Side-chain swaps in a minibinder against a Piscirickettsia WGR domain-containing protein

The starting design was a helical minibinder of 92 residues that could not be placed with confidence on its target, a WGR domain-containing protein from Piscirickettsia. Nothing was tested at the bench, so every structure and every effect on binding described here was computed.

The target sequence, possibly a single domain of the protein, was: MANTTQDWLTLTWEKRSDSYRIHLEEDLFGQWWLTRVKTINGKKEIKKDACENYQAGIKRIGHIKYHYEKLGFVLA

The binder began as: MSKKEEEYVERVLEEILRENPELRRMWKAIRDFYKRNGIDLDVLWREILKVVEEMSKKSGKLTREVISEAFIEFFREQAREHPEIFKEFLLN

Predicted complex (target, then binder):
């Protein structure tokens, strides 16, 4: 099945009760944003960062994936 | 409209697009049309805010429902004025 658009993306990695969630979306004016929600030991942190474009957002998500899976997190 | 009201409208519209992929595709088509024609996206934004403001004045409120109706009306206006934007969607 072919994907022809830059779709918004939400992914969650989990390890026991800890989690790391990302959401990549485009605002009304075409600026891409990466929202990151880290929940470790019940403490929640939220950060939202501008991305230069969709591909930059996907690249950053790739680095996040590599990092957390190396730490034993599993994609939910 | 005040700056705070505009920020509220922006937030509501983003929520609507998050919940409705079809509207998201239509919005992107309109934005791309403006960009292709060299029209500043600030113009696009001002135009939709004008529709929101008109409907808000008519109802006496600036609610999520009013903003949603204004957004749909804006799409209808765009479809009337520039049917080529939505050609792909209308054929399905």
């Amino acid at each position: 099945m072919a994907n022809t658009t830059q779709d918004w993306l939400t992914l969650t990695w989990e390890k026991r009760s800890d989690s790391y969630r990302i959401h990549l979306e485009e605002d009304l004016f075409g600026q891409w944003w990466l929202t990151r929600v880290k929940t470790i030991n019940g403490k929640k942190e939220i950060k939202k960062d501008a991305c230069e474009n969709y591909q930059a957002g996907i690249k950053r998500i790739g680095h996040i994936k590599y990092h957390y899976e190396k730490l034993g997190f599993v994609l939910a | 409209m005040s700056k705070k009201e505009e920020e509220y409208v922006e937030r509501v519209l983003e929520e609507i697009l998050r919940e409705n992929p079809e509207l998201r595709r239509m919005w992107k088509a309109i934005r791309d049309f403006y960009k292709r024609n060299g029209i500043d996206l600030d113009v696009l934004w001002r135009e939709i805010l004008k529709v929101v403001e008109e409907m808000s004045k008519k109802s006496g409120k600036l609610t999520r429902e009013v903003i949603s109706e204004a957004f749909i009306e804006f799409f209808r206006e765009q479809a009337r004025e520039h049917p080529e934007i939505f050609k792909e969607f209308l054929l399905n």

Each mutant was made from the working design, the best binder up to that point, and compared with it. Target residues are identified as such, and all others belong to the binder.

The first mutant combined Leu17→Trp in helix 1 with Arg24→Phe in helix 2, and its predicted effect on binding was unfavorable. The swaps added aromatic bulk and removed a positive charge. Neither this mutant nor the starting design had a reliable placement, so no contacts could explain the result, and the starting design was retained.

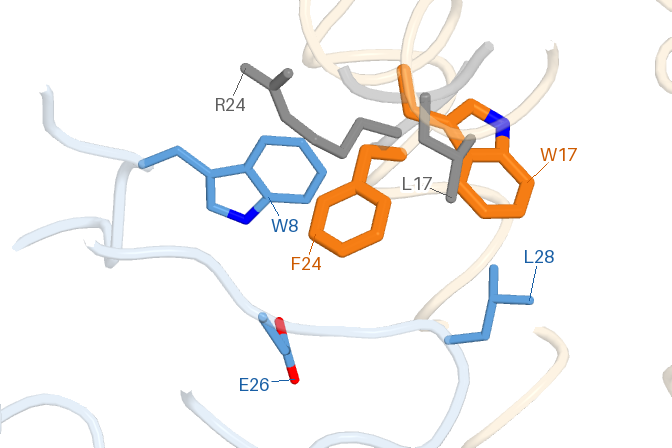
Leu17→Trp and Arg24→Phe are shown with target Trp8, Glu26 and Leu28, with old side chains in gray, new ones in orange and target residues in blue. The close-ups each come from a single predicted structure, whose polar contacts are dashed; the text counts only contacts that most of the models share.

After Glu14→Lys in helix 1 and Arg24→Ser in helix 2, the modelled interface was plausibly less stable. One swap reversed a charge, and the other replaced a long basic side chain with a short polar one. The binder's position remained uncertain, and the pair was dropped without either swap being singled out as the cause.

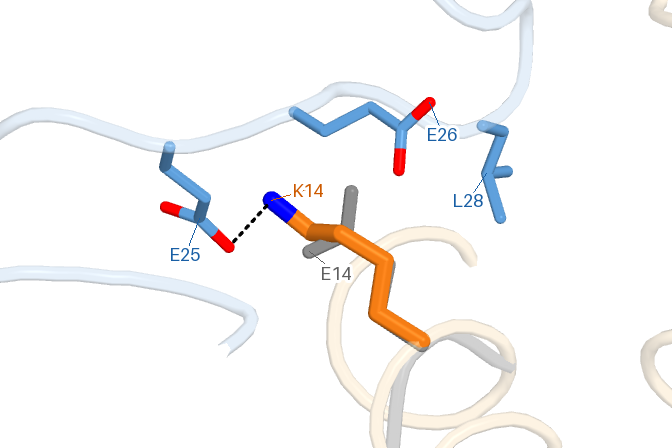
Glu14→Lys is shown with target Glu25, Glu26 and Leu28, the old binder laid onto the new pose.

Lys28→Tyr, in helix 2, seemed to hurt predicted binding. A flexible, charged side chain gave way to an aromatic ring, but again there was no trustworthy arrangement from which to read a reason. Lys28 stayed.

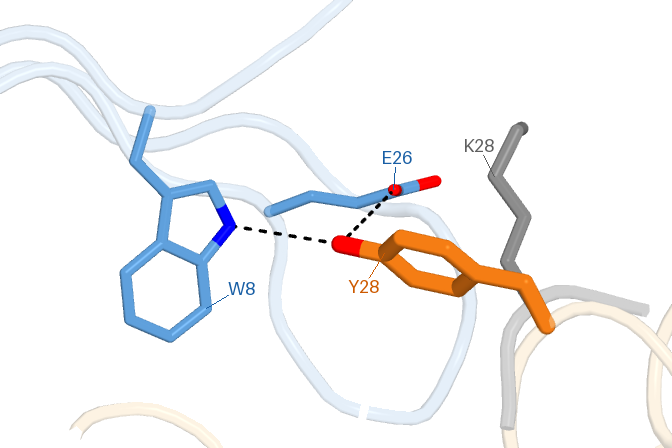
Lys28→Tyr is shown with target Trp8 and Glu26.

The binder carrying Asp42→Arg in helix 3 was predicted to outperform the starting design in binding the target. It could now be placed on the target, although Arg42 itself made no consistent contact. The target site is rich in acidic residues, so exchanging a negative charge for a positive one may have eased repulsion at a distance. This mutant became the working design.

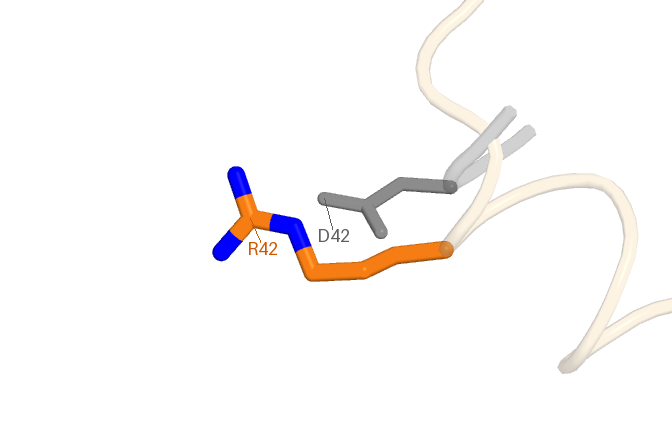
Asp42→Arg is shown, with no target residue close enough to be drawn.

With Glu14→Met in helix 1 and Trp27→Arg in helix 2, predicted affinity was higher than that of the working design. Glu14 had rested against target Leu28, whereas Met14 lay against target Trp8, Glu25 and Asp27 as well. Trp27 had packed against target Leu28 and hydrogen-bonded to its backbone. Arg27 preserved those interactions, adding a hydrogen bond to the backbone of target Asp27 and a salt bridge with target Glu26.

Nearby, Glu10 settled against target Leu28 and Phe29, and Leu17 against target Trp8. Arg18 gave up a backbone hydrogen bond with target Trp8 and its packing against target Glu25, while Lys28 lost a hydrogen bond to the backbone of target Gln6. Removing an acid and adding a base both plausibly suited this acidic stretch, although this mutant alone could not divide the credit. Both swaps were carried forward.

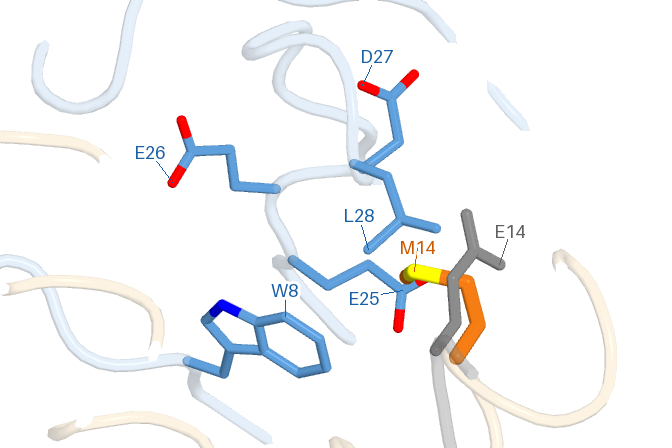
Glu14→Met is shown with target Trp8, Glu25, Glu26, Asp27 and Leu28.

Met14→Gly gave a binder that, as modelled, was probably far looser than the working design. Methionine had spanned target Trp8, Glu25, Asp27 and Leu28, and with glycine the binder no longer had a dependable position. Glycine offers no side chain to fill that space and also tends to destabilize helices, either of which could have contributed. Met14 was kept.

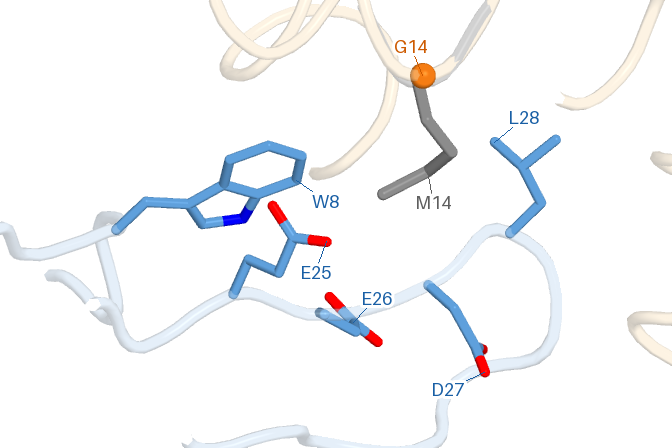
Met14→Gly is shown with target Trp8, Glu25, Asp27 and Leu28, the mutant laid onto the earlier design's pose.

Trp45→Phe in helix 3 was evaluated next, and the computed effect on binding was favorable. Both rings lay against target Leu28 and Phe29, so a change of partners did not explain the gain. The smaller, wholly nonpolar ring may simply have fitted this hydrophobic loop more comfortably. Phe45 entered the working design.

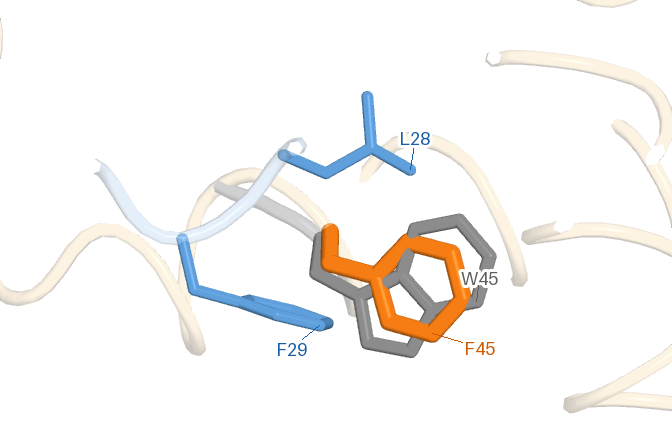
Trp45→Phe is shown with target Leu28 and Phe29.

The predicted interface after Pro21→Lys and Leu23→Ala, both in helix 2, was plausibly more stable. Pro21 had made no lasting contact, and Lys21 only grazed target Asp7. Position 23 had no regular target partner with either side chain. These contacts explained little, though added positive charge near an aspartate, or an adjustment early in the helix, might have helped. The swaps were adopted together, their separate contributions unknown.

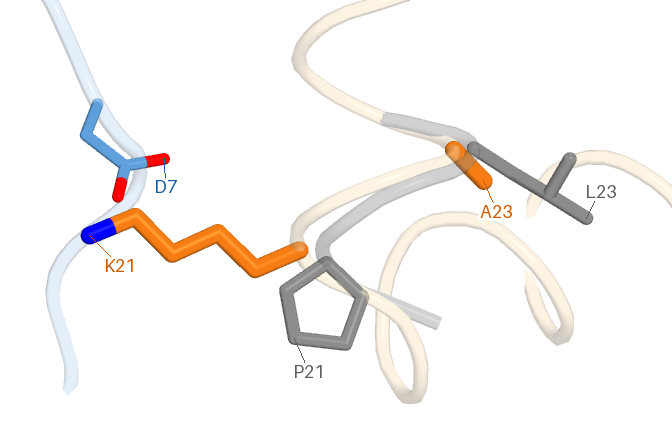
Pro21→Lys and Leu23→Ala are shown with target Asp7.

Arg31→Ile, farther along helix 2, appeared to weaken modelled binding. Arg31 had lain along target Glu26 and formed a salt bridge with it, whereas isoleucine scarcely reached it. Lys28 and Lys35 took up salt bridges with that glutamate, but Arg27 lost its hydrogen bond to the backbone of target Leu28. Since the charge pairing was replaced, the likelier cost was a short, β-branched side chain that packed poorly here. The swap was discarded.

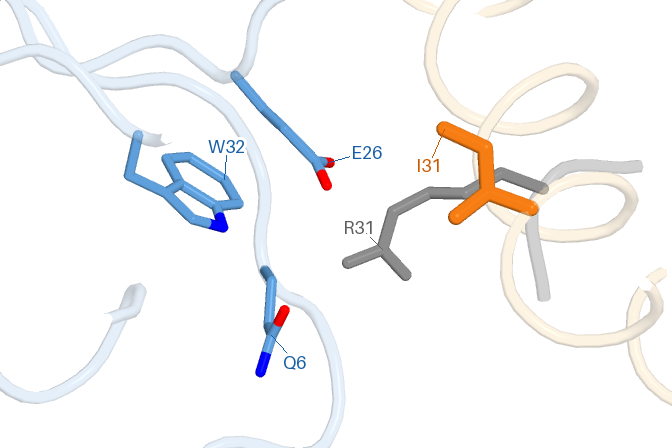
Arg31→Ile is shown with target Gln6, Glu26 and Trp32.

A binder carrying Arg27→Trp in helix 2 and Arg42→Glu in helix 3 underperformed the working design in predicted binding. Trp27 held on to target Leu28 but lacked the salt bridge with target Glu26 and the hydrogen bond to the backbone of target Asp27. Arg42 had by now come to rest on target Phe29, which Glu42 only brushed.

Arg31 gained contacts with target Asp27, Phe29 and Gly30, while Glu10 drew away from target Leu28 and Phe29, and Met14 from target Glu25. Both swaps made the binder more negative, which probably suited the acidic surface poorly. Neither was kept.

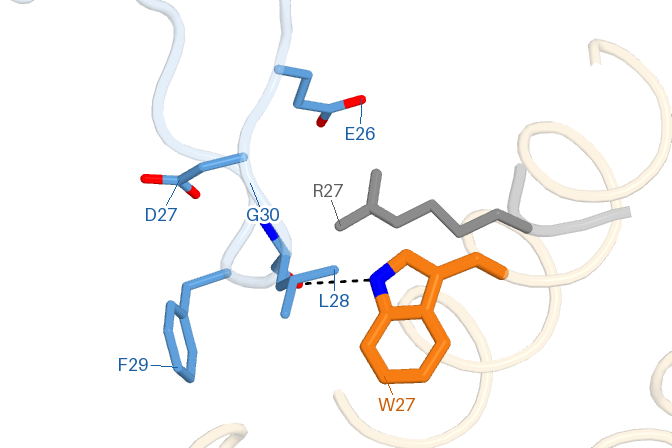
Arg27→Trp, from the double mutant, is shown with target Glu26, Asp27, Leu28, Phe29 and Gly30.

For Arg27→Trp alone, computed affinity was lower than that of the working design. Tryptophan still leaned on target Leu28, but arginine's salt bridge and its hydrogen bonds to the target backbone were gone. Arg24 also lost its salt bridge with target Asp7, and Arg31 its packing against target Glu26. This mutant isolated the value of Arg27, suggesting that bulk could not replace a guanidinium group able to pair with both a carboxylate and backbone carbonyls. Arg27 remained.

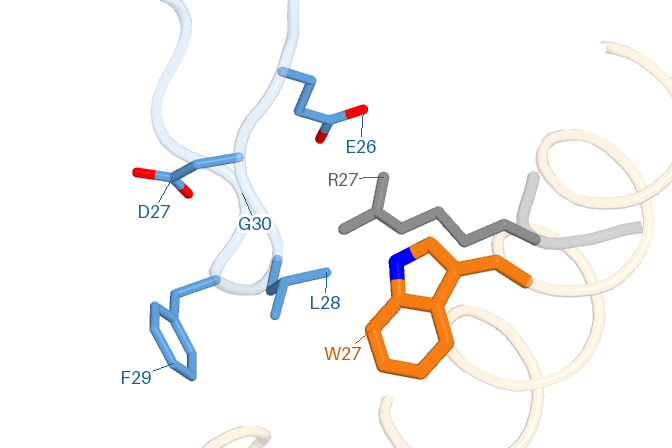
Arg27→Trp alone is shown with target Glu26, Asp27, Leu28, Phe29 and Gly30.

Glu10→Lys in helix 1 with Leu41→Pro in helix 3 was flagged by the prediction as probably much looser than the working design. Lys10 lay against target Leu28 and Phe29 just as glutamate had, but Pro41 lost leucine's hold on target Phe29. Arg27 also ceased to pack against target Leu28, and Arg31 against target Glu26. Proline cannot donate a helical backbone hydrogen bond, making distortion of helix 3 a reasonable suspect, although the swaps were not separated. Both were dropped.

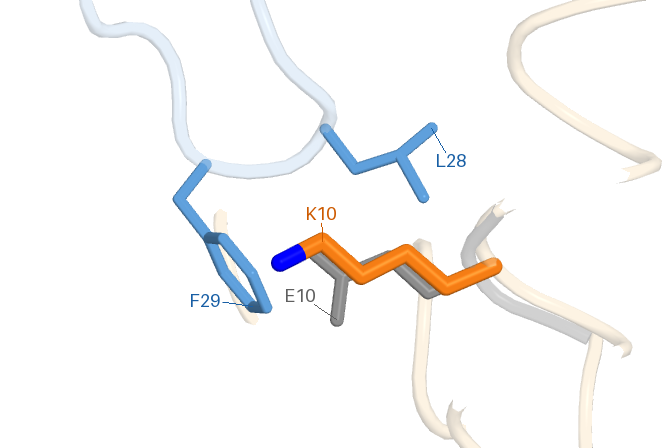
Glu10→Lys is shown with target Leu28 and Phe29.

Arg24→Ile and Arg27→Met, both in helix 2, were evaluated together, and the prediction was strongly unfavorable. Ile24 kept arginine's contact with target Trp8 but could not form its salt bridge with target Asp7. Met27 lost the polar interactions with target Glu26, Asp27 and Leu28 and only skimmed that leucine, from which Glu10 also withdrew. Nonpolar side chains apparently could not stand in for charged partners at these acids. The working design was unchanged.

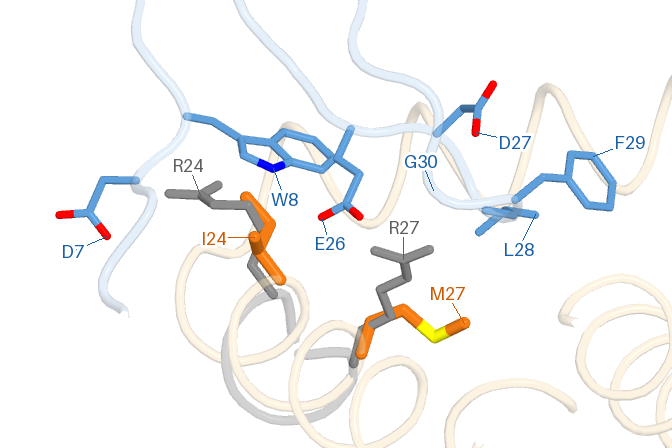
Arg24→Ile and Arg27→Met are shown with target Asp7, Trp8, Glu26, Asp27 and Leu28.

After Arg31→Met, the modelled interface was plausibly as stable as before. Methionine gave up the salt bridge with target Glu26 but still lay along its side chain, while Lys28 and Lys35 supplied salt bridges to it. Those lysines had done the same in the isoleucine mutant, so the comparison suggested that length and flexibility mattered more than charge at position 31. With no gain predicted, Arg31 was retained.

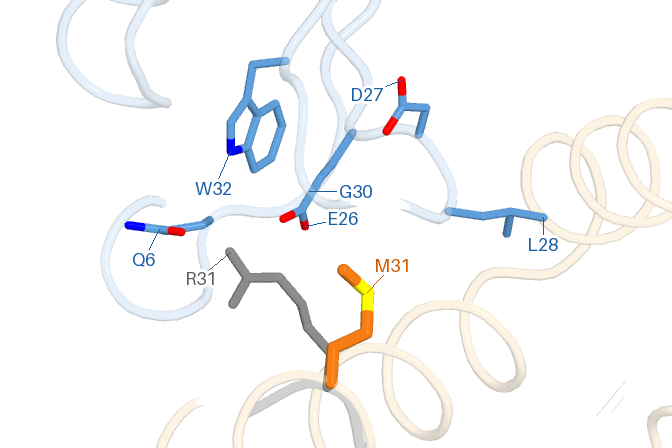
Arg31→Met is shown with target Gln6, Glu26, Asp27, Leu28, Gly30 and Trp32.

Arg18→Lys in helix 1 seemed to hurt predicted binding severely. Like arginine in the working design, lysine rested against target Trp8 and formed a salt bridge with target Glu25. The visible loss was Met14's packing against that glutamate, which hardly accounted for so large an effect. Arginine's flat guanidinium group may have fitted between ring and carboxylate in a way that lysine's amine could not. Arg18 stayed.

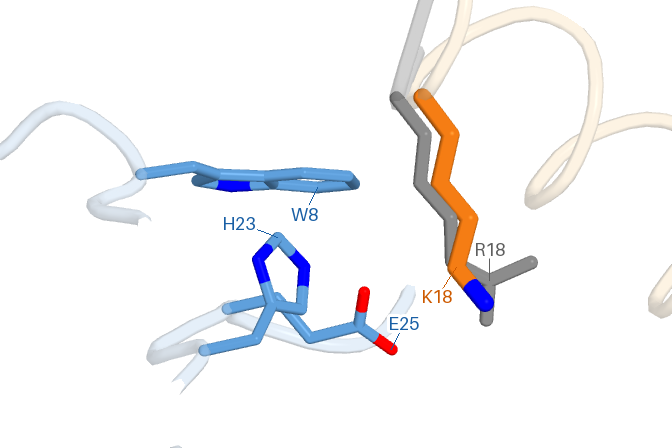
Arg18→Lys is shown with target Trp8, His23 and Glu25.

The binder carrying both Arg18→Lys and Arg24→Lys was expected to bind far less well than the working design. The arginines had each lain against target Trp8, with Arg18 paired to target Glu25 and Arg24 to target Asp7. With lysines, the binder could not be reliably positioned despite its unchanged charge. Side-chain shape was again a plausible cause, but because Arg18→Lys was already so costly alone, the share of position 24 was unclear. The pair was not adopted.

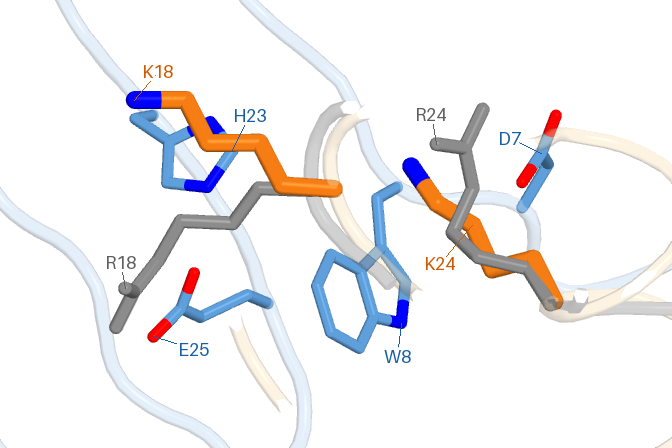
Arg18→Lys and Arg24→Lys are shown with target Asp7, Trp8, His23 and Glu25, the mutant laid onto the earlier design's pose.

The best design overall therefore carried Glu14→Met, Pro21→Lys, Leu23→Ala, Trp27→Arg, Asp42→Arg and Trp45→Phe. It was predicted to bind far better than the starting design, through a confidently modelled interface.

Its sequence was: MSKKEEEYVERVLMEILRENKEARRMRKAIRDFYKRNGIDLRVLFREILKVVEEMSKKSGKLTREVISEAFIEFFREQAREHPEIFKEFLLN

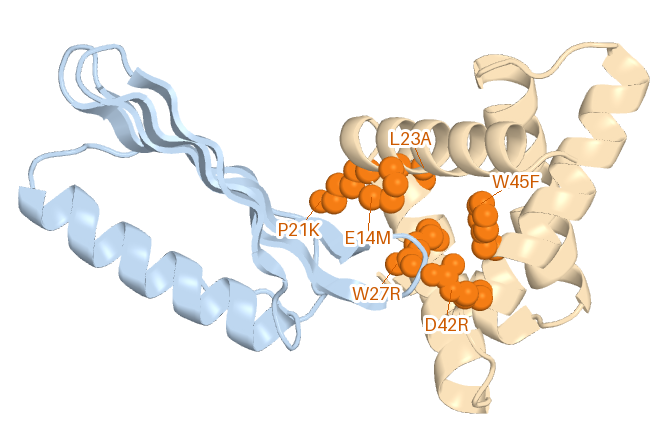
The whole final complex is shown with the target in pale blue, the binder in pale orange and the side chains that differ from the start as orange spheres.

Taken together, the predictions favored a binder that covered the target's Trp8, Leu28 and Phe29 while offering arginines to the neighboring acids. On the nonpolar side, they favored a long, flexible methionine at position 14, reaching from target Trp8 to target Leu28, and phenylalanine over tryptophan at position 45. Glu10, Leu13, Leu41 and Arg42 completed the packing around the target's Leu28–Phe29 loop, while Leu17 met target Trp8 and Lys28 met target Thr5.

On the polar side, they favored Arg18 against target Glu25 and Arg27 against target Glu26 and the adjoining backbone. Arg24 against target Asp7 also appeared useful, though it was never changed alone. Position 42 was better as arginine than aspartate, and position 31 accepted arginine or methionine but not isoleucine. The predictions argued against glycine at 14, lysine at 18 and tryptophan at 27 and, with the lesser certainty of paired swaps, against proline within helix 3 or nonpolar replacements at 24 and 27 together.